# Reading an antibody interface, mutation by mutation

The target is a bacterial carboxymuconolactone decarboxylase-like domain-containing protein: MAEQPTWIQQLQQRTPQFAESYLAQRENILKDGAIPAKYKILMTMIVDAITAHPDGCANIANRARAAGASEAEINEAVEVAYLFGGTPALVTAVNAFRTS

The starting binder is an antibody Fv: VH: EVQLLESGGGLVQPGGSLRLSCAASGFTLDNSLLSWVRQAPGKGLEWVSSIFWDDDLSYYADSVKGRFTISRDNSKNTLYLQMNSLRAEDTAVYYCARDTLDEDDKYYGLGVWGQGTTVTVSS VL: QAVLTQPASLSASPGASASLTCTLRSGINVGDRYIYWYQQKPGSPPQYLLRYHSDSEKQQGSGVPSRFSGSKDASANAGILLISGLQSEDEADYYCMIIQYLYKVFGGGTKLTVL

Predicted complex (target, then binder):
């Protein structure tokens, strides 16, 4: 099965200077600062839950785990998504528990 | 059984290039976070690079940024490290590692290591 | 200042306990992080031992004996690897590691000698 280029790979091919700037900003925003990086990654998971991106939630949850987030921390982020996003955000946010 | 086998090490002059390979068996690379870690003779461990499964974004230690490129070929189940502009301080054993602790890729950390391949950068 | 500081060496007797420390530099709180521990014997690759965040958030590596355990000393801003009932096979280098963002940062390692 042939792999399709990711949106980032397409950006790098079409507009390499902009892609370089975007990736530098992404790292600067997400790295440890006043808020530890793992919590900022969980904030992006909450945004994806509210905007109904279930595959995004699953992937970001795993990035948060790779950044050292505990299961308890992921559970609380799911609860936060529900609090302000309602049941539709909760249904999306439970994709953070997918193992596949 | 999950296994990783590095190859491609050797003797190279400063400024030269090498490509390291890491053949994986017992799992597929397309869902795994993968890393290279090196160890200079008599020294400690230094993380070199990681590549993510979903968008192929790569992360590098400052000491190698701009000179090394991590990549993978899922059809060959192989991870690569392209090393350019090599310096004497790049002399080390290079390990590849599966950066997960469990079969479901839910817990992350350098859980499975290869045996290493030696790179010597010397005139 | 190094991100992680480990004593270079430690000696202990067979049957005793060894307490290996991994001190995080000022500005990084040990309470917020998993501390990862790896063992490396001469001529071999490192092996994952365990990670510790809290008693409710910890994982032991497959096949790692229960005499290896993790903890933290918050007042010292340090992770701790405790090895009880020391055996001669425990003589090795021990590395701690933390994750900053998505980067792995290792300590300098502690050489444990079992005399």
């Amino acid at each position: 099965m042939a792999e399709q280029p990711t949106w980032i790979q397409q950006l790098q091919q079409r507009t390499p200077q902009f892609a370089e700037s975007y990736l530098a900003q992404r790292e600067n925003i997400l790295k440890d600062g006043a808020i530890p990086a793992k919590y900022k990654i969980l904030m992006t998971m909450i945004v994806d839950a509210i905007t109904a991106h279930p595959d995004g939630c699953a992937n970001i949850a795993n990035r948060a785990r790779a950044a050292g987030a505990s299961e308890a921390e992921i559970n609380e982020a799911v609860e936060v998504a529900y609090l302000f996003g309602g049941t539709p955000a909760l249904v999306t946010a439970v994709n953070a528990f997918r193992t596949s | 059984e999950v296994q990783l086998l590095e190859s491609g090490g050797g003797l190279v002059q400063p400024g030269g290039s090498l490509r390291l390979s890491c053949a994986a068996s017992g799992f597929t690379l397309d869902n795994s976070l993968l890393s290279w870690v090196r160890q200079a003779p008599g020294k400690g461990l230094e993380w070199v690079s990681s590549i993510f499964w979903d968008d192929d974004l790569s992360y590098y230690a400052d000491s190698v940024k701009g000179r090394f490129t991590i990549s993978r070929d899922n059809s060959k189940n192989t991870l690569y490290l392209q090393m350019n502009s090599l310096r004497a301080e790049d002399t080390a054993v290079y390990y590849c590692a599966r950066d997960t602790l469990d079969e479901d890729d839910k817990y992350y950390g350098l859980g499975v290591w290869g045996q290493g391949t030696t790179v010597t950068v010397s005139s | 200042q190094a991100v992680l500081t480990q004593p270079a060496s430690l000696s202990a007797s067979p049957g005793a306990s060894a307490s290996l420390t991994c001190t995080l530099r000022s500005g990084i709180n040990v309470g917020d992080r998993y501390i990862y521990w790896y063992q490396q014997k001469p001529g071999s690759p490192p092996q994952y031992l365990l990670r510790y965040h809290s008693d409710s958030e910890k994982q032991q590596g497959s096949g790692v004996p229960s005499r290896f355990s993790g903890s933290k000393d918050a007042s010292a801003n340090a992770g701790i690897l405790l090895i009880s009932g020391l055996q001669s096979e425990d003589e090795a280098d021990y590395y701690c590691m933390i994750i900053q963002y998505l980067y792995k940062v290792f300590g300098g390692g502690t050489k444990l000698t079992v005399l």

The site spans target helices bearing Ile8, Leu23 to Leu30, Ala37 to Ile41, Asn59 to Ala67 and Glu71 to Glu73, along with loop residues such as Asp32, Gly68 and Ser70. Numbering is sequential along each chain, not by an antibody scheme. All structures and binding changes here are computed, and none is confirmed by measurement.

## Trial 1

Problem: Heavy-chain Lys106, in CDR-H3, rests against target Glu71. What does K106Y do?

Solution: Computed binding goes down sharply, and the variant has no reliable pose. A positive charge probably suits this acidic neighbor better than a bulky ring does.

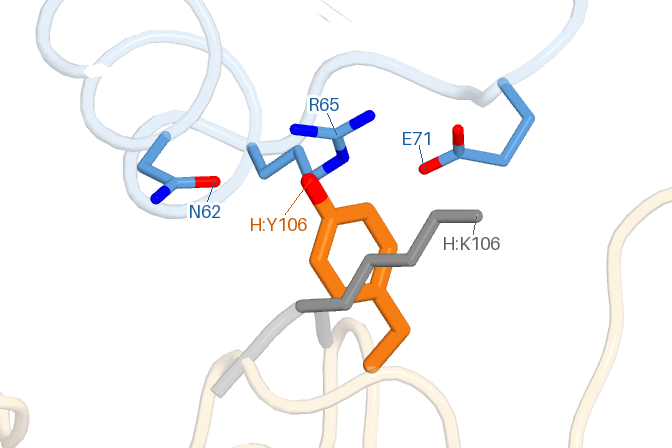
Heavy-chain K106Y is overlaid on the earlier pose, with the old side chain gray, the new one orange, and target Asn62, Arg65 and Glu71 blue. Throughout, dashed lines are the polar contacts of just the one model drawn; the text counts only contacts that most of the models share.

## Trial 2

Problem: Light-chain Tyr101, in CDR-L3, touches target Glu27, Leu30, Lys31, Ala37 and Ile41. How does Y101V fare?

Solution: It is predicted to destabilize the complex greatly. Its placement is uncertain, but valine is likely too short to bridge the helices that tyrosine reaches.

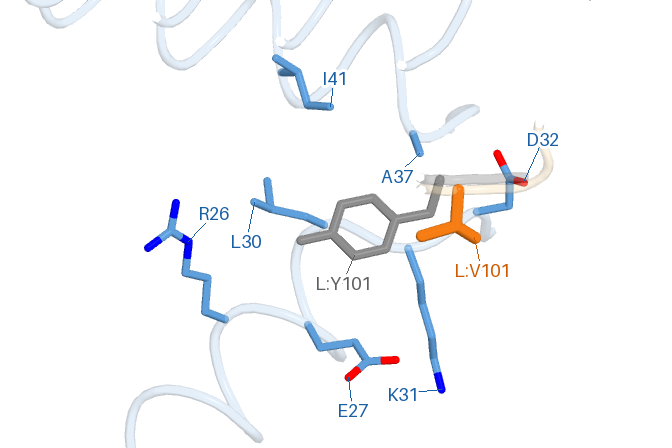
Light-chain Y101V is overlaid on the earlier pose near target Glu27, Leu30, Lys31, Ala37 and Ile41.

## Trial 3

Problem: In CDR-H2, heavy-chain Asp55 touches target Ile8 and forms a salt bridge with Arg63, while heavy-chain Leu57 meets target Ile8 and Leu23. What follows from D55S+L57K?

Solution: The pair is far inferior by the score, with no dependable pose. Losing the salt bridge or putting charge against a hydrophobic patch could each be responsible.

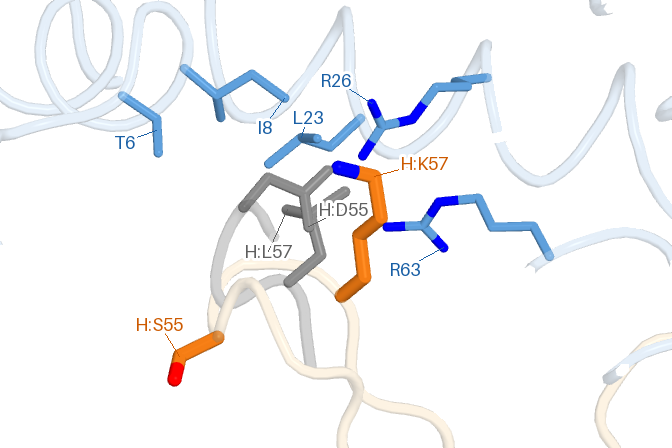
Heavy-chain D55S+L57K appears with target Ile8, Leu23, Arg26 and Arg63.

## Trial 4

Problem: Heavy-chain Tyr108 (CDR-H3) lies against target Asn62, Arg65 and Ala66, and light-chain Tyr103 (CDR-L3) hydrogen-bonds to target Glu27. What about heavy-chain Y108T + light-chain Y103F?

Solution: This is expected to reduce affinity. The new contacts are uncertain, though threonine offers less surface and phenylalanine lacks the bonding hydroxyl, so either may contribute.

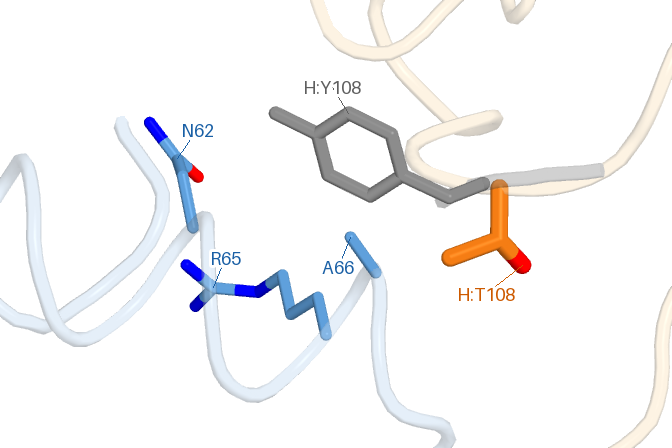
Heavy-chain Y108T is shown beside target Asn62, Arg65 and Ala66.

## Trial 5

Problem: Heavy-chain Asp54 (CDR-H2) touches target Asn59 and pairs with Arg63. Light-chain Glu57 (CDR-L2) touches target Ser70 and hydrogen-bonds to the Ala72 backbone. How does heavy-chain D54Y + light-chain E57S compare?

Solution: Computed binding goes down steeply, leaving no trustworthy pose. Both mutations remove carboxylates with polar partners, a plausible cost that cannot be divided between them.

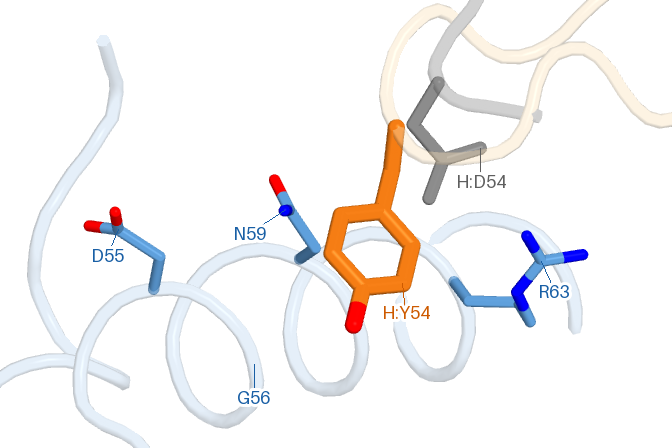
Heavy-chain D54Y is drawn with target Asn59 and Arg63.

## Trial 6

Problem: In CDR-H2, heavy-chain Phe52 covers target Arg63 and Ala66, and heavy-chain Asp56 sits near the like-charged target Glu3. What is the effect of F52H+D56E?

Solution: The variant is inferior by the score and cannot be placed reliably. Histidine may supply poorer hydrophobic contact, while glutamate would preserve any repulsion.

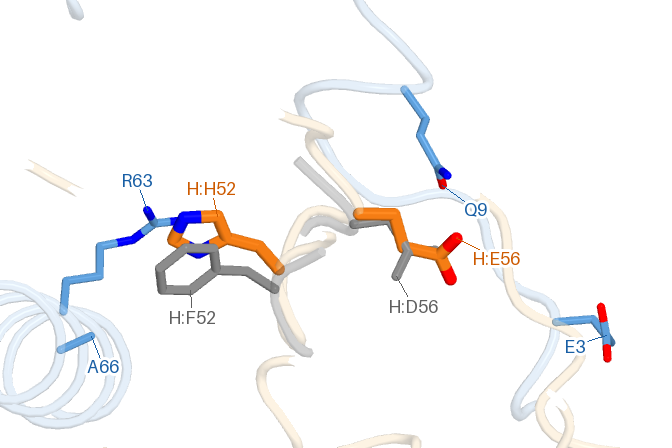
Heavy-chain F52H+D56E appears with target Glu3, Gln9, Arg63 and Ala66.

## Trial 7

Problem: Light-chain Glu57 meets target Ser70 and Ala72, and light-chain Leu102 (CDR-L3) contacts target Ala66 and Ala67. What does E57K+L102I do?

Solution: A large loss of affinity is expected, and the pose is unresolved. Charge reversal could disrupt the backbone hydrogen bond, although isoleucine's branching may also matter.

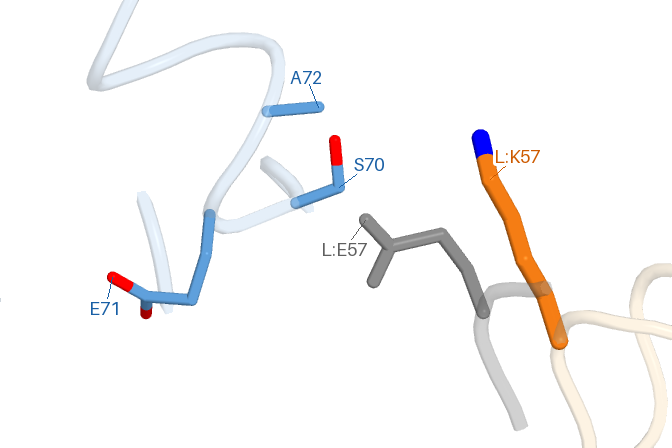
Light-chain E57K is shown near target Ser70, Glu71 and Ala72.

## Trial 8

Problem: Heavy-chain Asp54 pairs with target Arg63, and light-chain Glu57 bonds to target Ala72. What happens with heavy-chain D54W + light-chain E57H?

Solution: The mutations are predicted to destabilize the complex severely. No clear pose emerges, but rings are probably poor substitutes for one or both carboxylates.

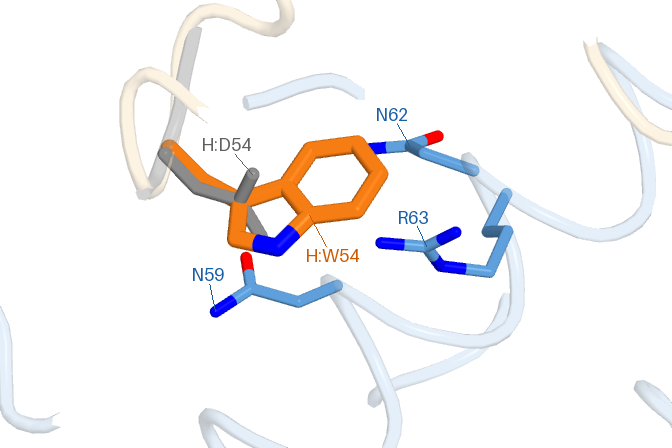
Heavy-chain D54W is drawn beside target Asn59, Asn62 and Arg63.

## Trial 9

Problem: Heavy-chain Asp55 engages target Ile8 and Arg63, while light-chain His53 (CDR-L2) grazes target Lys38 and Glu73. How does heavy-chain D55P + light-chain H53R fare?

Solution: It is far inferior by the score, so the start remains the best design so far. The geometry is uncertain. Proline cannot form the salt bridge and may distort the loop, but arginine could share the blame.

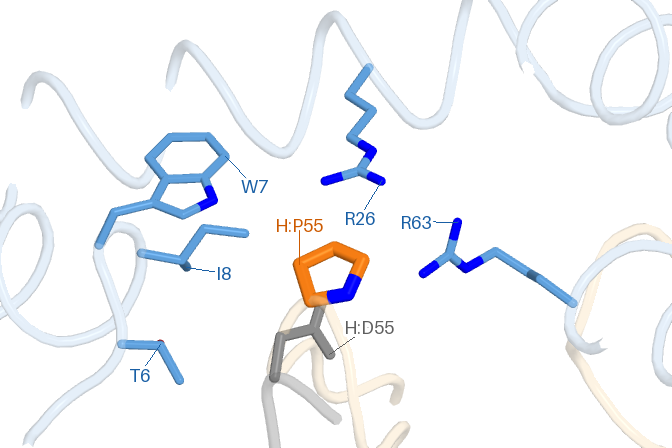
Heavy-chain D55P appears with target Thr6, Ile8 and Arg63.

## Trial 10

Problem: Heavy-chain Asp105 (CDR-H3) only brushes target Asn62, and light-chain Tyr34 (CDR-L1) lies on target Gly68 and Ser70. What comes of heavy-chain D105N + light-chain Y34F?

Solution: Computed binding goes up, and both mutations are carried forward. Asn105 has no lasting target contact, Phe34 keeps tyrosine's partners, and heavy-chain Lys106 gains target Thr99. Shedding a charge or a hydroxyl may make burial easier, though neither is tested alone.

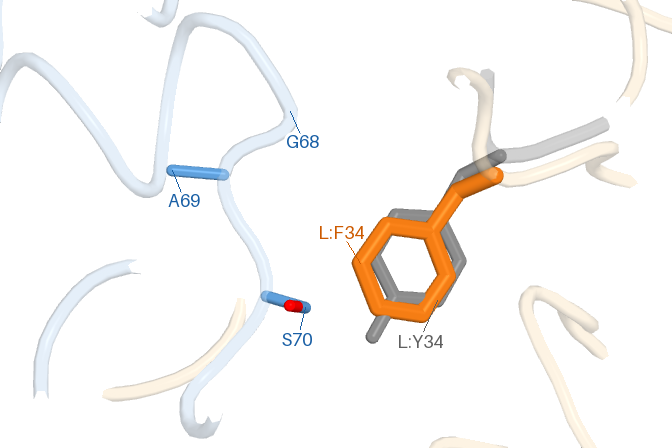
Light-chain Y34F is shown against target Gly68, Ala69 and Ser70.

## Trial 11

Problem: Light-chain Gln100, in CDR-L3, scarcely reaches target Asp32. What does Q100R do?

Solution: It is expected to reduce affinity relative to the best design so far. Arg100 forms a salt bridge with target Asp32, and heavy-chain Trp53 and Asp55 pick up target Arg63 and Ile8 respectively, but heavy-chain Lys106 loses target Thr99. These contacts do not readily explain the decline.

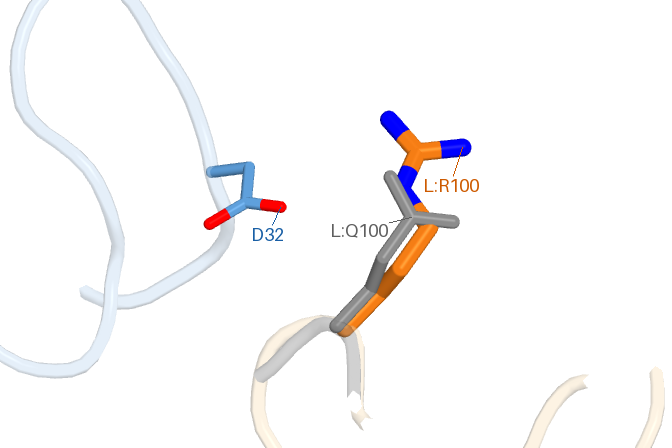
Light-chain Q100R is drawn with target Asp32.

## Trial 12

Problem: Light-chain Glu57 now touches target Ser70 and Glu71 and hydrogen-bonds to the backbone of Glu71 and Ala72. How does E57N compare?

Solution: Computed binding goes down greatly, with no credible pose. The target backbone here begins a helix, where exposed amide groups favor negative charge. That may explain why asparagine fares poorly, and it fits the variants carrying serine, lysine and histidine.

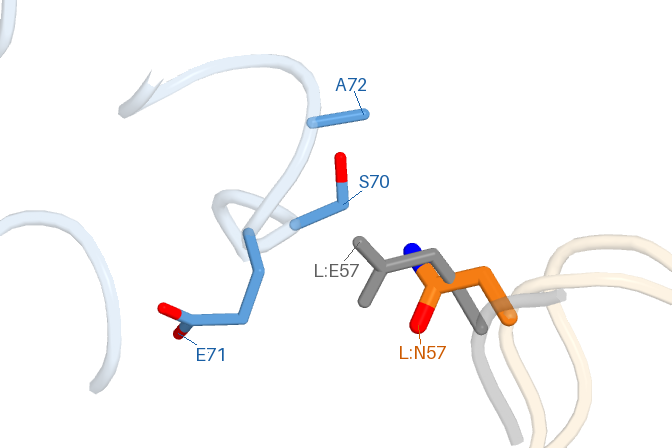
Light-chain E57N is overlaid on the earlier pose beside target Ser70, Glu71 and Ala72.

## Trial 13

Problem: Heavy-chain Leu57 contacts target Ile8 and Leu23, while its CDR-H2 neighbor Tyr59 has no consistent partner. What follows from L57F+Y59W?

Solution: The pair is predicted to destabilize the complex. Phe57 lies against target Arg26 and Arg63, and Trp59 finds no stable contact. Leaving the hydrophobic patch is a plausible cost, though tryptophan's share is unknown.

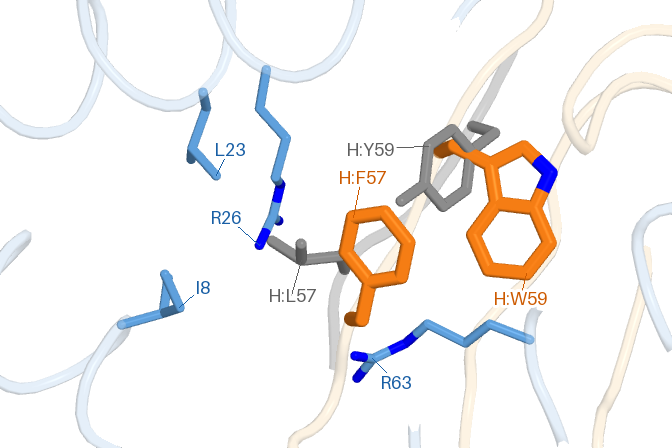
Heavy-chain L57F+Y59W appears with target Ile8, Leu23, Arg26 and Arg63.

## Trial 14

Problem: Heavy-chain Lys106 touches target Glu71 and Thr99, and light-chain Arg33 (CDR-L1) forms a salt bridge with target Asp32. What about heavy-chain K106D + light-chain R33K?

Solution: Affinity is expected to fall sharply, and the pose is unreliable. As in trial 1, position 106 loses its positive charge, and aspartate may also repel target Glu71. The shorter light-chain Lys33 could contribute too.

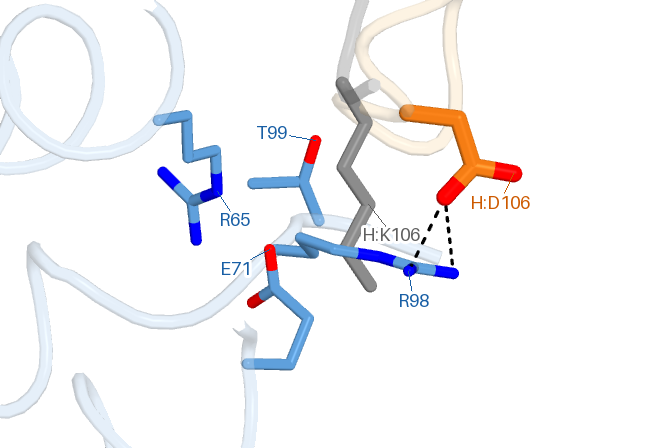
Heavy-chain K106D is shown with target Arg65, Glu71, Arg98 and Thr99.

## Trial 15

Problem: In CDR-H2, heavy-chain Trp53 leans on target Asn62, and heavy-chain Asp56 now skims target Gln9. What does W53L+D56G do?

Solution: The variant is superior by the score, and both mutations are kept. Leu53 has no persistent contact, and Gly56 still skims Gln9. Heavy-chain Asp55 gains target Thr6, and light-chain Tyr101 adds a backbone hydrogen bond to target Asp32. Less bulk, less charge or more flexibility may let the loop settle, but the contacts leave the cause open.

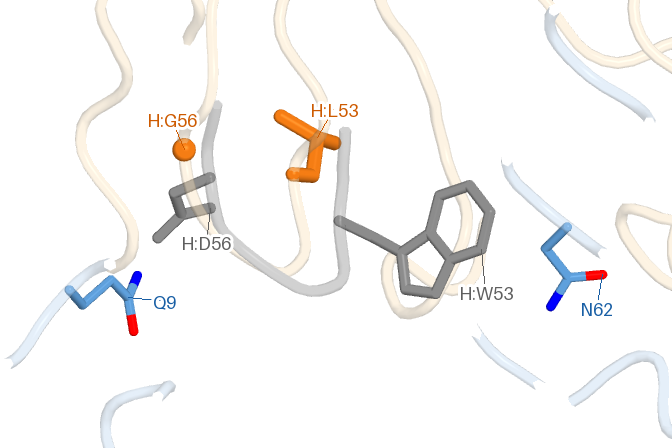
Heavy-chain W53L+D56G is drawn near target Gln9 and Asn62.

## Trial 16

Problem: Light-chain Leu102 sits on target Ala66 and Ala67. How does L102F fare?

Solution: It is predicted to stabilize the complex and joins the best design so far. Phe102 keeps both alanines and also reaches target Ile41 and Arg63, probably filling the space between helices more fully. Heavy-chain Tyr59 gains target Glu27 and light-chain Gln100 gains target Asp32, while heavy-chain Asp55 loses target Thr6.

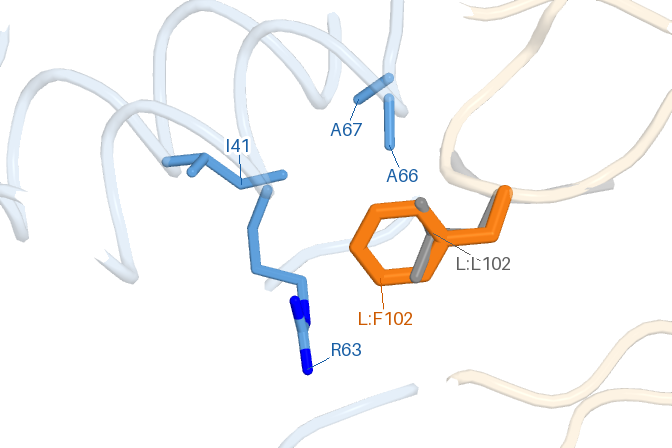
Light-chain L102F appears among target Ile41, Arg63, Ala66 and Ala67.

## Trial 17

Problem: Light-chain Phe34 covers target Gly68 and Ser70. What is the effect of F34L?

Solution: Computed binding goes down. Leu34 retains only Gly68, and light-chain Tyr101 loses its backbone hydrogen bond to target Asp32. A flat ring, whether tyrosine or phenylalanine, seems to span this loop better.

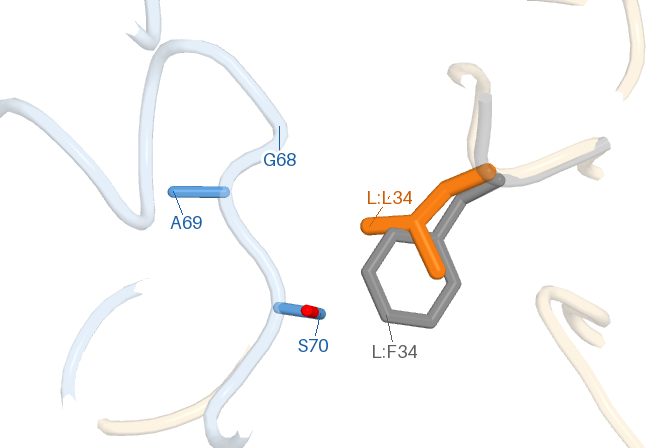
Light-chain F34L is shown against target Gly68, Ala69 and Ser70.

## Trial 18

Problem: Light-chain Gln100 touches target Asp32, and light-chain Tyr103 hydrogen-bonds to target Glu27. What comes of Q100Y+Y103L?

Solution: The pair is far inferior by the score. Tyr100 still touches Asp32, but Leu103 holds no steady contact, and heavy-chain Asp55 loses a backbone hydrogen bond to target Gln9. Heavy-chain Tyr59 and light-chain Tyr101 gain hydrogen bonds to target Glu27, apparently without compensating. Either losing Tyr103 or enlarging position 100 may unsettle the interface.

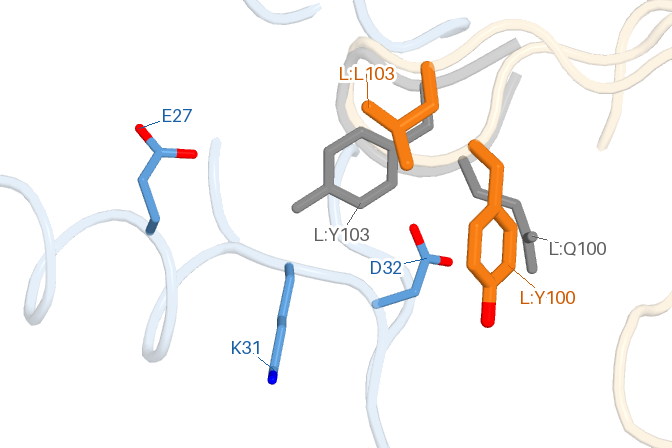
Light-chain Q100Y+Y103L is drawn with target Glu27, Lys31 and Asp32.

## What the predictions favor

The best design overall carries heavy-chain W53L+D56G+D105N and light-chain Y34F+L102F. It is far superior to the start by the score, and its interface is modelled with confidence.

Its sequence is: VH: EVQLLESGGGLVQPGGSLRLSCAASGFTLDNSLLSWVRQAPGKGLEWVSSIFLDDGLSYYADSVKGRFTISRDNSKNTLYLQMNSLRAEDTAVYYCARDTLDEDNKYYGLGVWGQGTTVTVSS VL: QAVLTQPASLSASPGASASLTCTLRSGINVGDRFIYWYQQKPGSPPQYLLRYHSDSEKQQGSGVPSRFSGSKDASANAGILLISGLQSEDEADYYCMIIQYFYKVFGGGTKLTVL

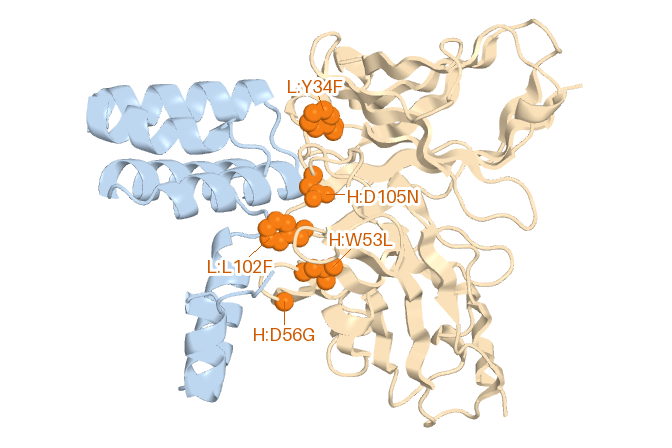
The final complex shows the target in pale blue and the binder in pale orange, with side chains that differ from the start as orange spheres.

The clearest preferences come from single mutations. The predictions favor aromatic rings at light-chain 101 and 102, around target Ile41, and at light-chain 34, over target Gly68 and Ser70. They also favor light-chain Glu57 at the start of the target's Glu71 helix, and lysine at heavy-chain 106.

Paired mutations give more tentative support to heavy-chain Asp54 and Asp55 as acidic partners for target Arg63, and to the aliphatic heavy-chain Leu57 on target Ile8 and Leu23. The same holds for the rings of heavy-chain Phe52 and Tyr108 around target Ala66, and for light-chain Arg33 and Tyr103 as polar partners of target Asp32 and Glu27.

The predictions argue against shrinking the light-chain rings or replacing carboxylates that have partners, while bulk or charge appears dispensable at heavy-chain 53, 56 and 105. They also disfavor arginine at light-chain 100, where a new salt bridge comes with lower computed binding.